# Tuning a nanobody against glucose-6-phosphate isomerase

The target is a glucose-6-phosphate isomerase from a Chloroflexota bacterium. Its site consists of strands and adjoining loops, where a patch of isoleucines lies among charged and polar residues.

Target sequence: MTEFEPELIHNNERYKVEDTNFKFFTMSRTLLHPNQSTRGHSHPWPEIYVCTDGEGILILENPDEILDIKKGDLHKISSNRFHKVETIDGIEFHCFFQGVREH

Starting nanobody: QVQLQESGGGLVQAGGSLRLSCAASGSISRILGMGWYRQAPGKQREFVAISGLVSIEYAGSVKGRFTISRDNAKNTVYLQMNSLEPEDTAVYYCNVVTRSGDYWGQGTQVTVSA

Predicted structure:
């Protein structure tokens, strides 16, 4: 019996994104390809980002901040705060949020 | 540990152009981003533009009129300001974000006359 099956959300030249639903929260695994950035956005739920491989930067708005993000780093992203990840050599990070992804 | 040298400010008539530059020197660790902020009299410092690793972001009020660029070999960031308006009058600050900390320039005055 298979548990916690990942669902493929995106798989393109920018990144590969898979969601695993754990009943009360989602773990979203993102593999951001070299020389790419995520689409910047905000949403009403907070998230926790954990970098598991590679490195890059986390760009936040107001106050505008740029944070280093490398293997082992953890960043909390507040509700409604713009955020974007960029990388030169590729980065893998996991996002944790309550509930499921809204499209 | 990082020194910033800003230049390019001054007085210009509305509709005119100016180009700001900011060169970073000293013990420079990995640069995460370079950008520009401004502060008008009686107002809070506000974001203008930033160049990250891959992408560039602008404040809505300057998008289409201002262009940020970098010369990574010289650790220098530029701000080309076109179609200047009196509301762009402010002290403009260079900001360099590194792994070890944030650095700010001393500011350069930009004054746009009607």
């Amino acid at each position: 019996m298979t548990e916690f099956e990942p669902e493929l959300i995106h798989n393109n030249e920018r990144y590969k994104v898979e969601d695993t639903n754990f009943k009360f929260f989602t773990m979203s695994r993102t593999l951001l390809h070299p020389n790419q950035s995520t689409r910047g956005h905000s949403h009403p739920w907070p998230e926790i980002y954990v970098c598991t491989d590679g490195e890059g930067i986390l760009i936040l708005e107001n106050p505008d901040e740029i944070l280093d993000i490398k293997k082992g780093d953890l960043h909390k992203i507040s509700s409604n705060r713009f955020h974007k990840v960029e990388t030169i050599d590729g980065i893998e990070f996991h996002c944790f949020f309550q509930g499921v992804r809204e499209h | 540990q990082v020194q910033l040298q800003e230049s390019g400010g001054g007085l210009v008539q509305a509709g005119g152009s100016l180009r700001l530059s900011c060169a970073a020197s000293g013990s420079i660790s990995r640069i995460l981003g370079m950008g520009w902020y401004r502060q008008a009299p009686g107002k809070q410092r506000e974001f203008v533009a930033i160049s990250g690793l891959v992408s560039i972001e602008y404040a809505g009020s300057v998008k289409g009129r201002f262009t940020i660029s970098r010369d990574n070999a010289k650790n220098t960031v530029y701000l080309q300001m076109n179609s200047l308006e009196p509301e762009d009058t402010a002290v403009y600050y260079c900001n360099v974000v590194t792994r070890s900390g944030d650095y700010w320039g001393q500011g350069t005055q930009v004054t746009v006359s009607a």

All structures and binding effects here are computed predictions, not measurements. Numbering is sequential along each chain, and residues belong to the nanobody unless marked as the target's. Each variant is built on and compared with the parent, the best design so far.

## 1. Positions 54 and 99

With tyrosine in place of Val54 and lysine in place of Arg99, the variant ranks worse. In the parent, Val54 of CDR2 rests against target Asn35, Gln36 and Glu86, while Arg99 of CDR3 forms salt bridges with target Glu55 and Asp68. No reliable pose emerges, so crowding by the ring is only a possibility.

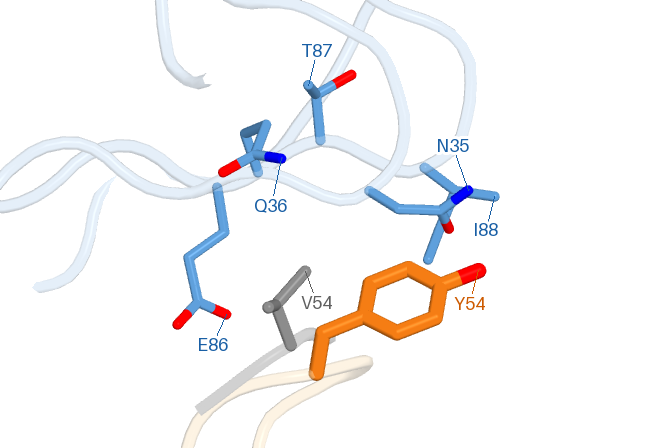
Tyrosine (orange) in place of Val54 (gray), overlaid on the parent's pose beside target Asn35, Gln36 and Glu86 (blue). Dashes in these pictures mark polar contacts in a single prediction; the discussion ignores those that don't recur across predictions.

## 2. Positions 30 and 99

Threonine in place of Arg30 and tyrosine in place of Arg99 are expected to reduce affinity. Arg30, in CDR1, also pairs with target Glu55 and Asp68. The variant's placement is uncertain, but neither neutral replacement can form these salt bridges.

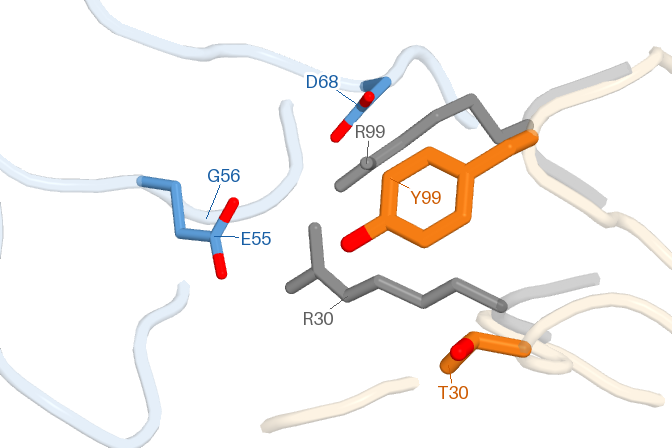
Thr30 and Tyr99 on the parent's pose, near target Glu55 and Asp68.

## 3. Positions 55 and 56

With threonine in place of both Ser55 and Ile56, predicted affinity increases greatly. In CDR2, Thr55 keeps serine's hydrogen bonds to target Lys84 and Glu86 and adds packing against that glutamate. Thr56, like the isoleucine, makes no lasting contact, and Arg30 loses its bridge to target Asp68. Both edits carry forward, their separate contributions unknown.

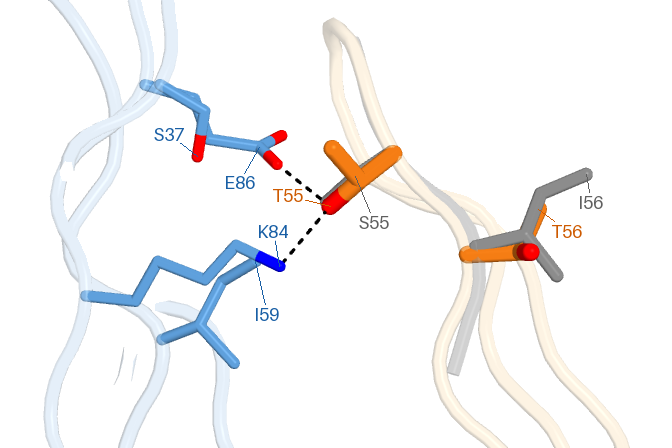
Thr55 and Thr56 with target Lys84 and Glu86.

## 4. Positions 32 and 55

Tryptophan in place of both Leu32 and Thr55 ranks far worse. Leu32, in CDR1, lies against target Ile57 and Asp68, while Thr55 supplies a hydrogen-bonding hydroxyl. The bulky rings may not fit, though the variant cannot be placed with confidence.

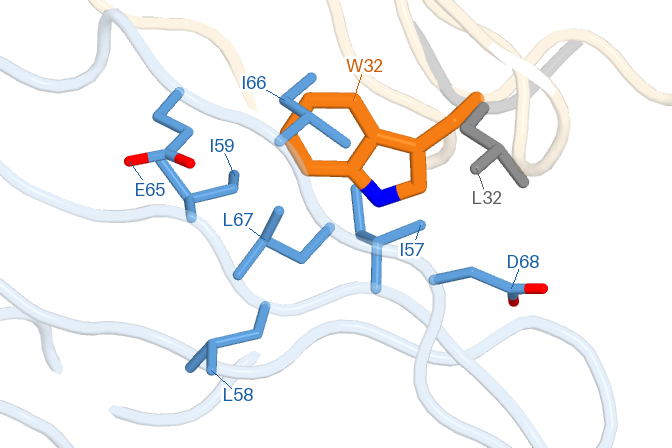
Trp32 on the parent's pose, near target Ile57, Ile66 and Asp68.

## 5. Positions 50 and 54

A variant with methionine in place of Ile50 and tyrosine in place of Val54 is expected to be a much weaker binder. In the parent, Ile50 of CDR2 touches target Ile66. Both variants containing Tyr54 lack a dependable pose, hinting that the space beside target Asn35 and Gln36 suits something compact.

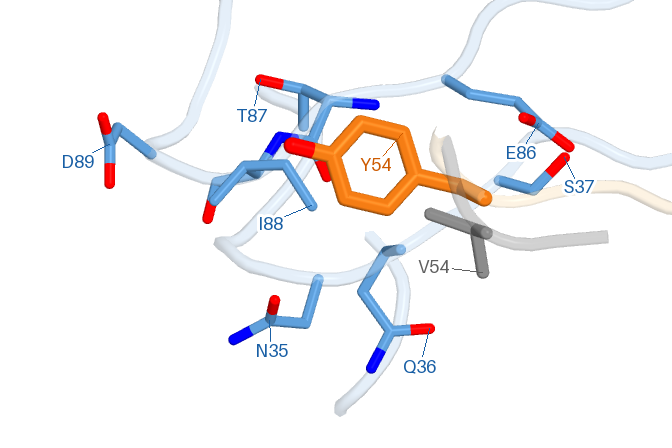
Tyr54 on the parent's pose, near target Asn35, Gln36 and Glu86.

## 6. Positions 52 and 101

Tyrosine in place of both Gly52 and Gly101 is expected to enhance affinity. Where Gly52 of CDR2 hardly reaches the surface, Tyr52 covers target Ile57, Ile59 and Ile66, plausibly filling a hydrophobic gap. Position 101, in CDR3, still has no steady contact. Arg30 regains its bridge to target Asp68, while Phe47 and Ile50 lose packing. This variant becomes the parent.

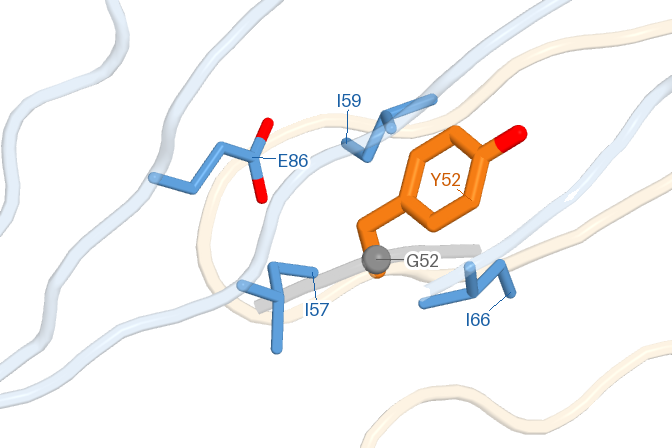
Tyr52 with target Ile57, Ile59 and Ile66.

## 7. Positions 32 and 102

With tyrosine in place of Leu32 and glycine in place of Asp102, the design is superior by the score. Tyr32 retains contact with target Ile57, Ile66 and Asp68, while position 102 of CDR3 stays off the interface. The gain may be indirect: in the framework, Tyr37 now hydrogen-bonds to target Asp64 and Phe47 meets target Pro63, although Arg30 again loses target Asp68. Both edits are kept.

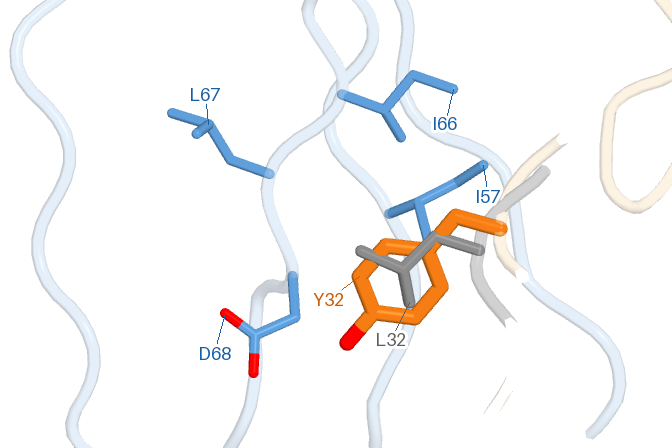
Tyr32 with target Ile57, Ile66 and Asp68.

## 8. Positions 52 and 54

Arginine in place of Tyr52 and proline in place of Val54 sharply decrease predicted affinity. The parent's Tyr52 lies on target Ile59, Pro63 and Ile66, and Val54 makes a backbone hydrogen bond to target Glu86. Arginine would bring charge to a nonpolar patch, and proline lacks an amide hydrogen. Without a trustworthy pose, both explanations remain inferences.

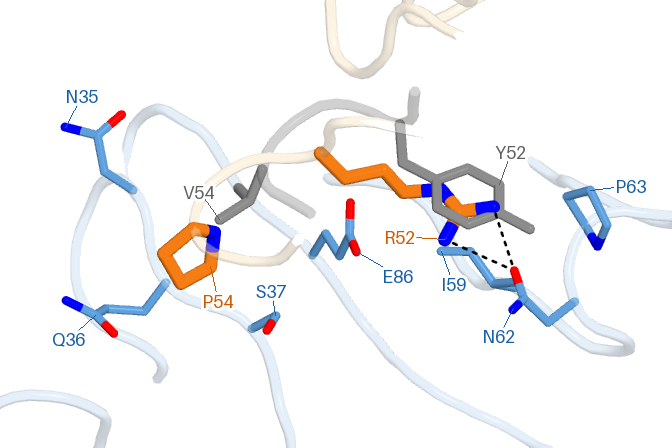
Arg52 and Pro54 with target Ile59, Pro63 and Glu86.

## 9. Positions 55 and 98

Serine in place of Thr55 and aspartate in place of Thr98 leave predicted affinity essentially unchanged. Serine keeps the hydrogen bonds but loses packing against target Glu86, and position 98 of CDR3 makes no stable contact either way. Threonine's methyl group thus seems dispensable here, so it may not explain the gain in variant 3. The parent stays.

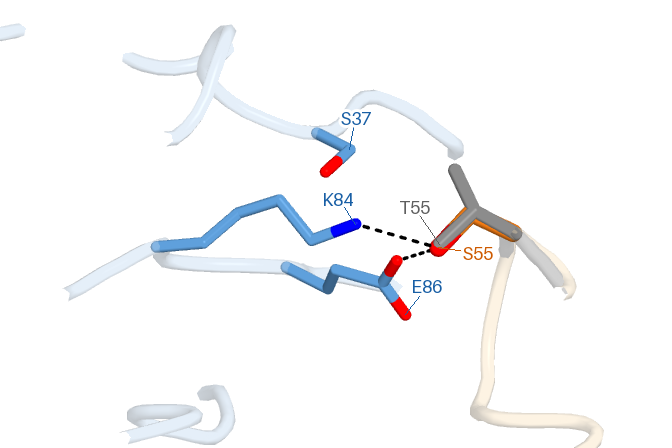
Ser55 with target Ser37, Lys84 and Glu86.

## 10. Positions 32 and 55

With serine in place of Tyr32 and valine in place of Thr55, the variant ranks far worse. Ser32 only grazes target Ile57 and Ile66. Valine has threonine's shape without its hydroxyl, and loses the side-chain hydrogen bonds to target Lys84 and Glu86. Either loss could be responsible.

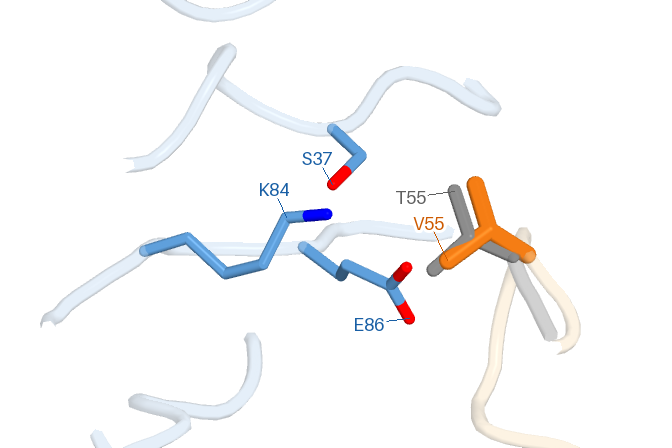
Val55 with target Ser37, Lys84 and Glu86.

## 11. Positions 32 and 52

Isoleucine in place of Tyr32 and asparagine in place of Tyr52 give a design far inferior by the score. Ile32 no longer reaches target Asp68. Asn52 touches only target Ile59 and lacks tyrosine's hydrogen bond to the backbone of target Pro63. The smaller side chains probably cover too little of the patch.

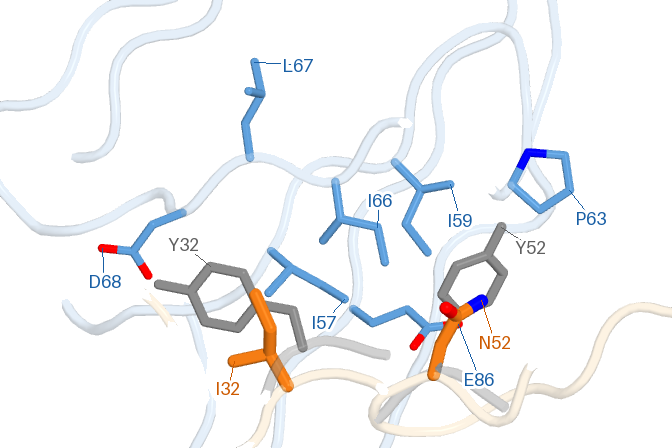
Ile32 and Asn52 with target Ile57, Ile59, Pro63 and Ile66.

## 12. Positions 30 and 99

With histidine in place of Arg30 and asparagine in place of Arg99, predicted affinity decreases. In this parent, Arg99 has no salt bridge and sits near the like charge of target Lys70. Asparagine removes that possible repulsion, but His30 loses the bridge to target Glu55, which may matter more.

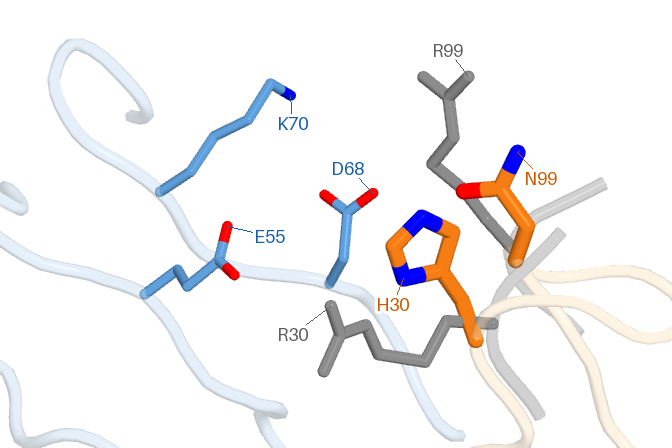
His30 and Asn99 with target Glu55, Asp68 and Lys70.

## 13. Positions 33 and 53

Leucine in place of Gly33 and glycine in place of Leu53 are expected to reduce affinity greatly. Gly33 of CDR1 just brushes target Ile66, while Leu53 of CDR2 nestles against target Ile57 and Ile88. No convincing pose results; the edits may crowd one spot and empty another.

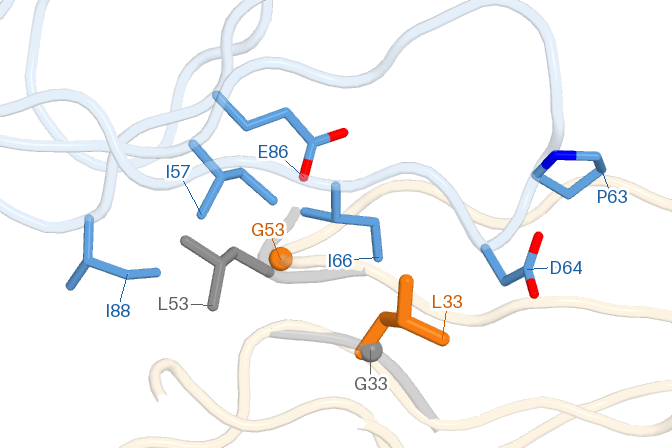
Leu33 and Gly53 on the parent's pose, near target Ile57, Ile66 and Ile88.

## 14. Positions 32 and 53

Valine in place of Tyr32, with glutamate in place of Leu53, ranks much worse. Val32 reaches only target Ile66. Glu53 keeps the backbone hydrogen bond to target Glu86 but loses leucine's packing, and its charge probably suits this hydrophobic, acid-edged surface poorly.

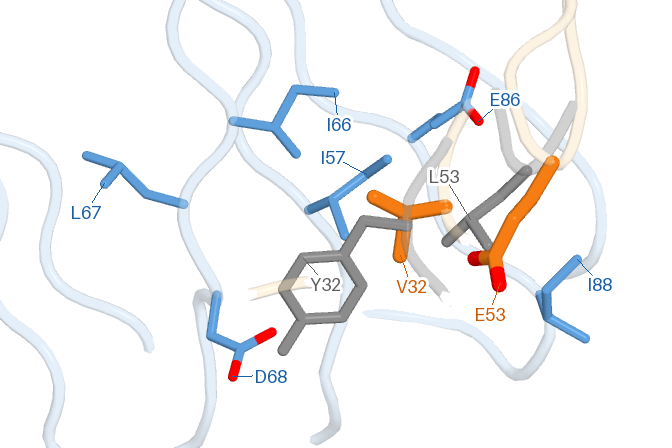
Val32 and Glu53 with target Ile57, Ile66, Glu86 and Ile88.

## 15. Positions 30 and 99

With lysine in place of Arg30 and serine in place of Arg99, the nanobody is expected to be a weaker binder. Lys30 preserves the bridge to target Glu55, and Ser99 removes the charge near target Lys70, so local contacts do not explain the result. Hydrogen bonds lost elsewhere, from Tyr37 and Tyr52, may contribute.

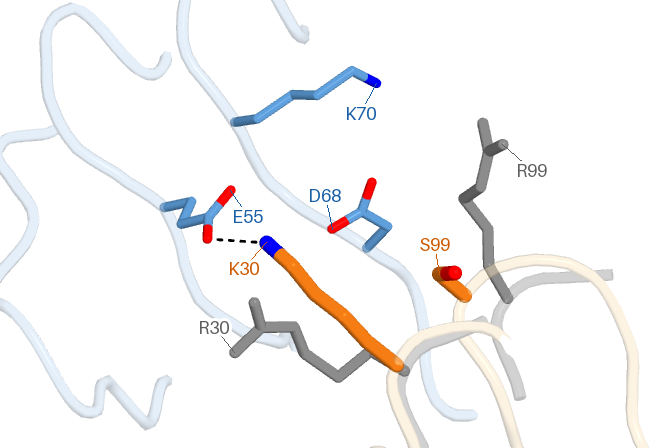
Lys30 and Ser99 with target Glu55, Asp68 and Lys70.

## 16. Positions 32 and 52

With phenylalanine in place of Tyr32 and asparagine in place of Tyr52, predicted affinity decreases steeply. Phe32 touches the same residues as tyrosine, whereas Asn52 again loses target Pro63 and Ile66. This points to position 52, although the paired edits prevent a firm assignment.

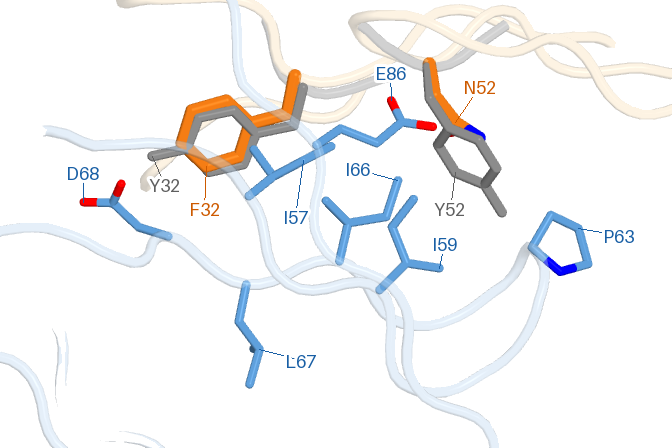
Phe32 and Asn52 with target Ile57, Ile59, Pro63 and Ile66.

## What this target wants

The best design is variant 7, which ranks far better than the start and has a confidently predicted interface. It carries Tyr32, Tyr52, Thr55, Thr56, Tyr101 and Gly102.

Final nanobody: QVQLQESGGGLVQAGGSLRLSCAASGSISRIYGMGWYRQAPGKQREFVAISYLVTTEYAGSVKGRFTISRDNAKNTVYLQMNSLEPEDTAVYYCNVVTRSYGYWGQGTQVTVSA

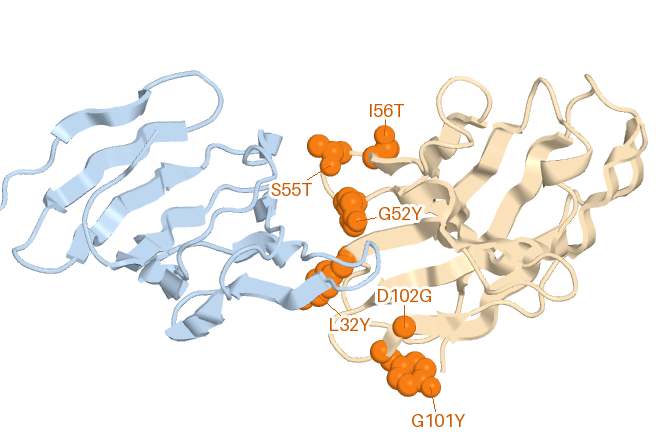
The final complex, with the target pale blue, the nanobody pale orange and side chains changed from the start as orange spheres.

The predictions favor broad coverage of the hydrophobic patch: an aromatic ring at position 32 over target Ile57 and Ile66, tyrosine at 52 against target Ile59 and Pro63, and leucine at 53 against target Ile57 and Ile88. At the polar rim, they favor compact valine at 54, a small hydroxyl-bearing residue at 55 for target Lys84 and Glu86, and Arg30 opposite target Glu55. Arg99 is retained, though its final contacts show no clear benefit.

Because the edits come in pairs, these preferences are inferred. The predictions argue against smaller side chains at 32, 52 or 53, charge at 52 or 53, bulky rings at 54 or 55, and proline where CDR2's backbone bonds to target Glu86.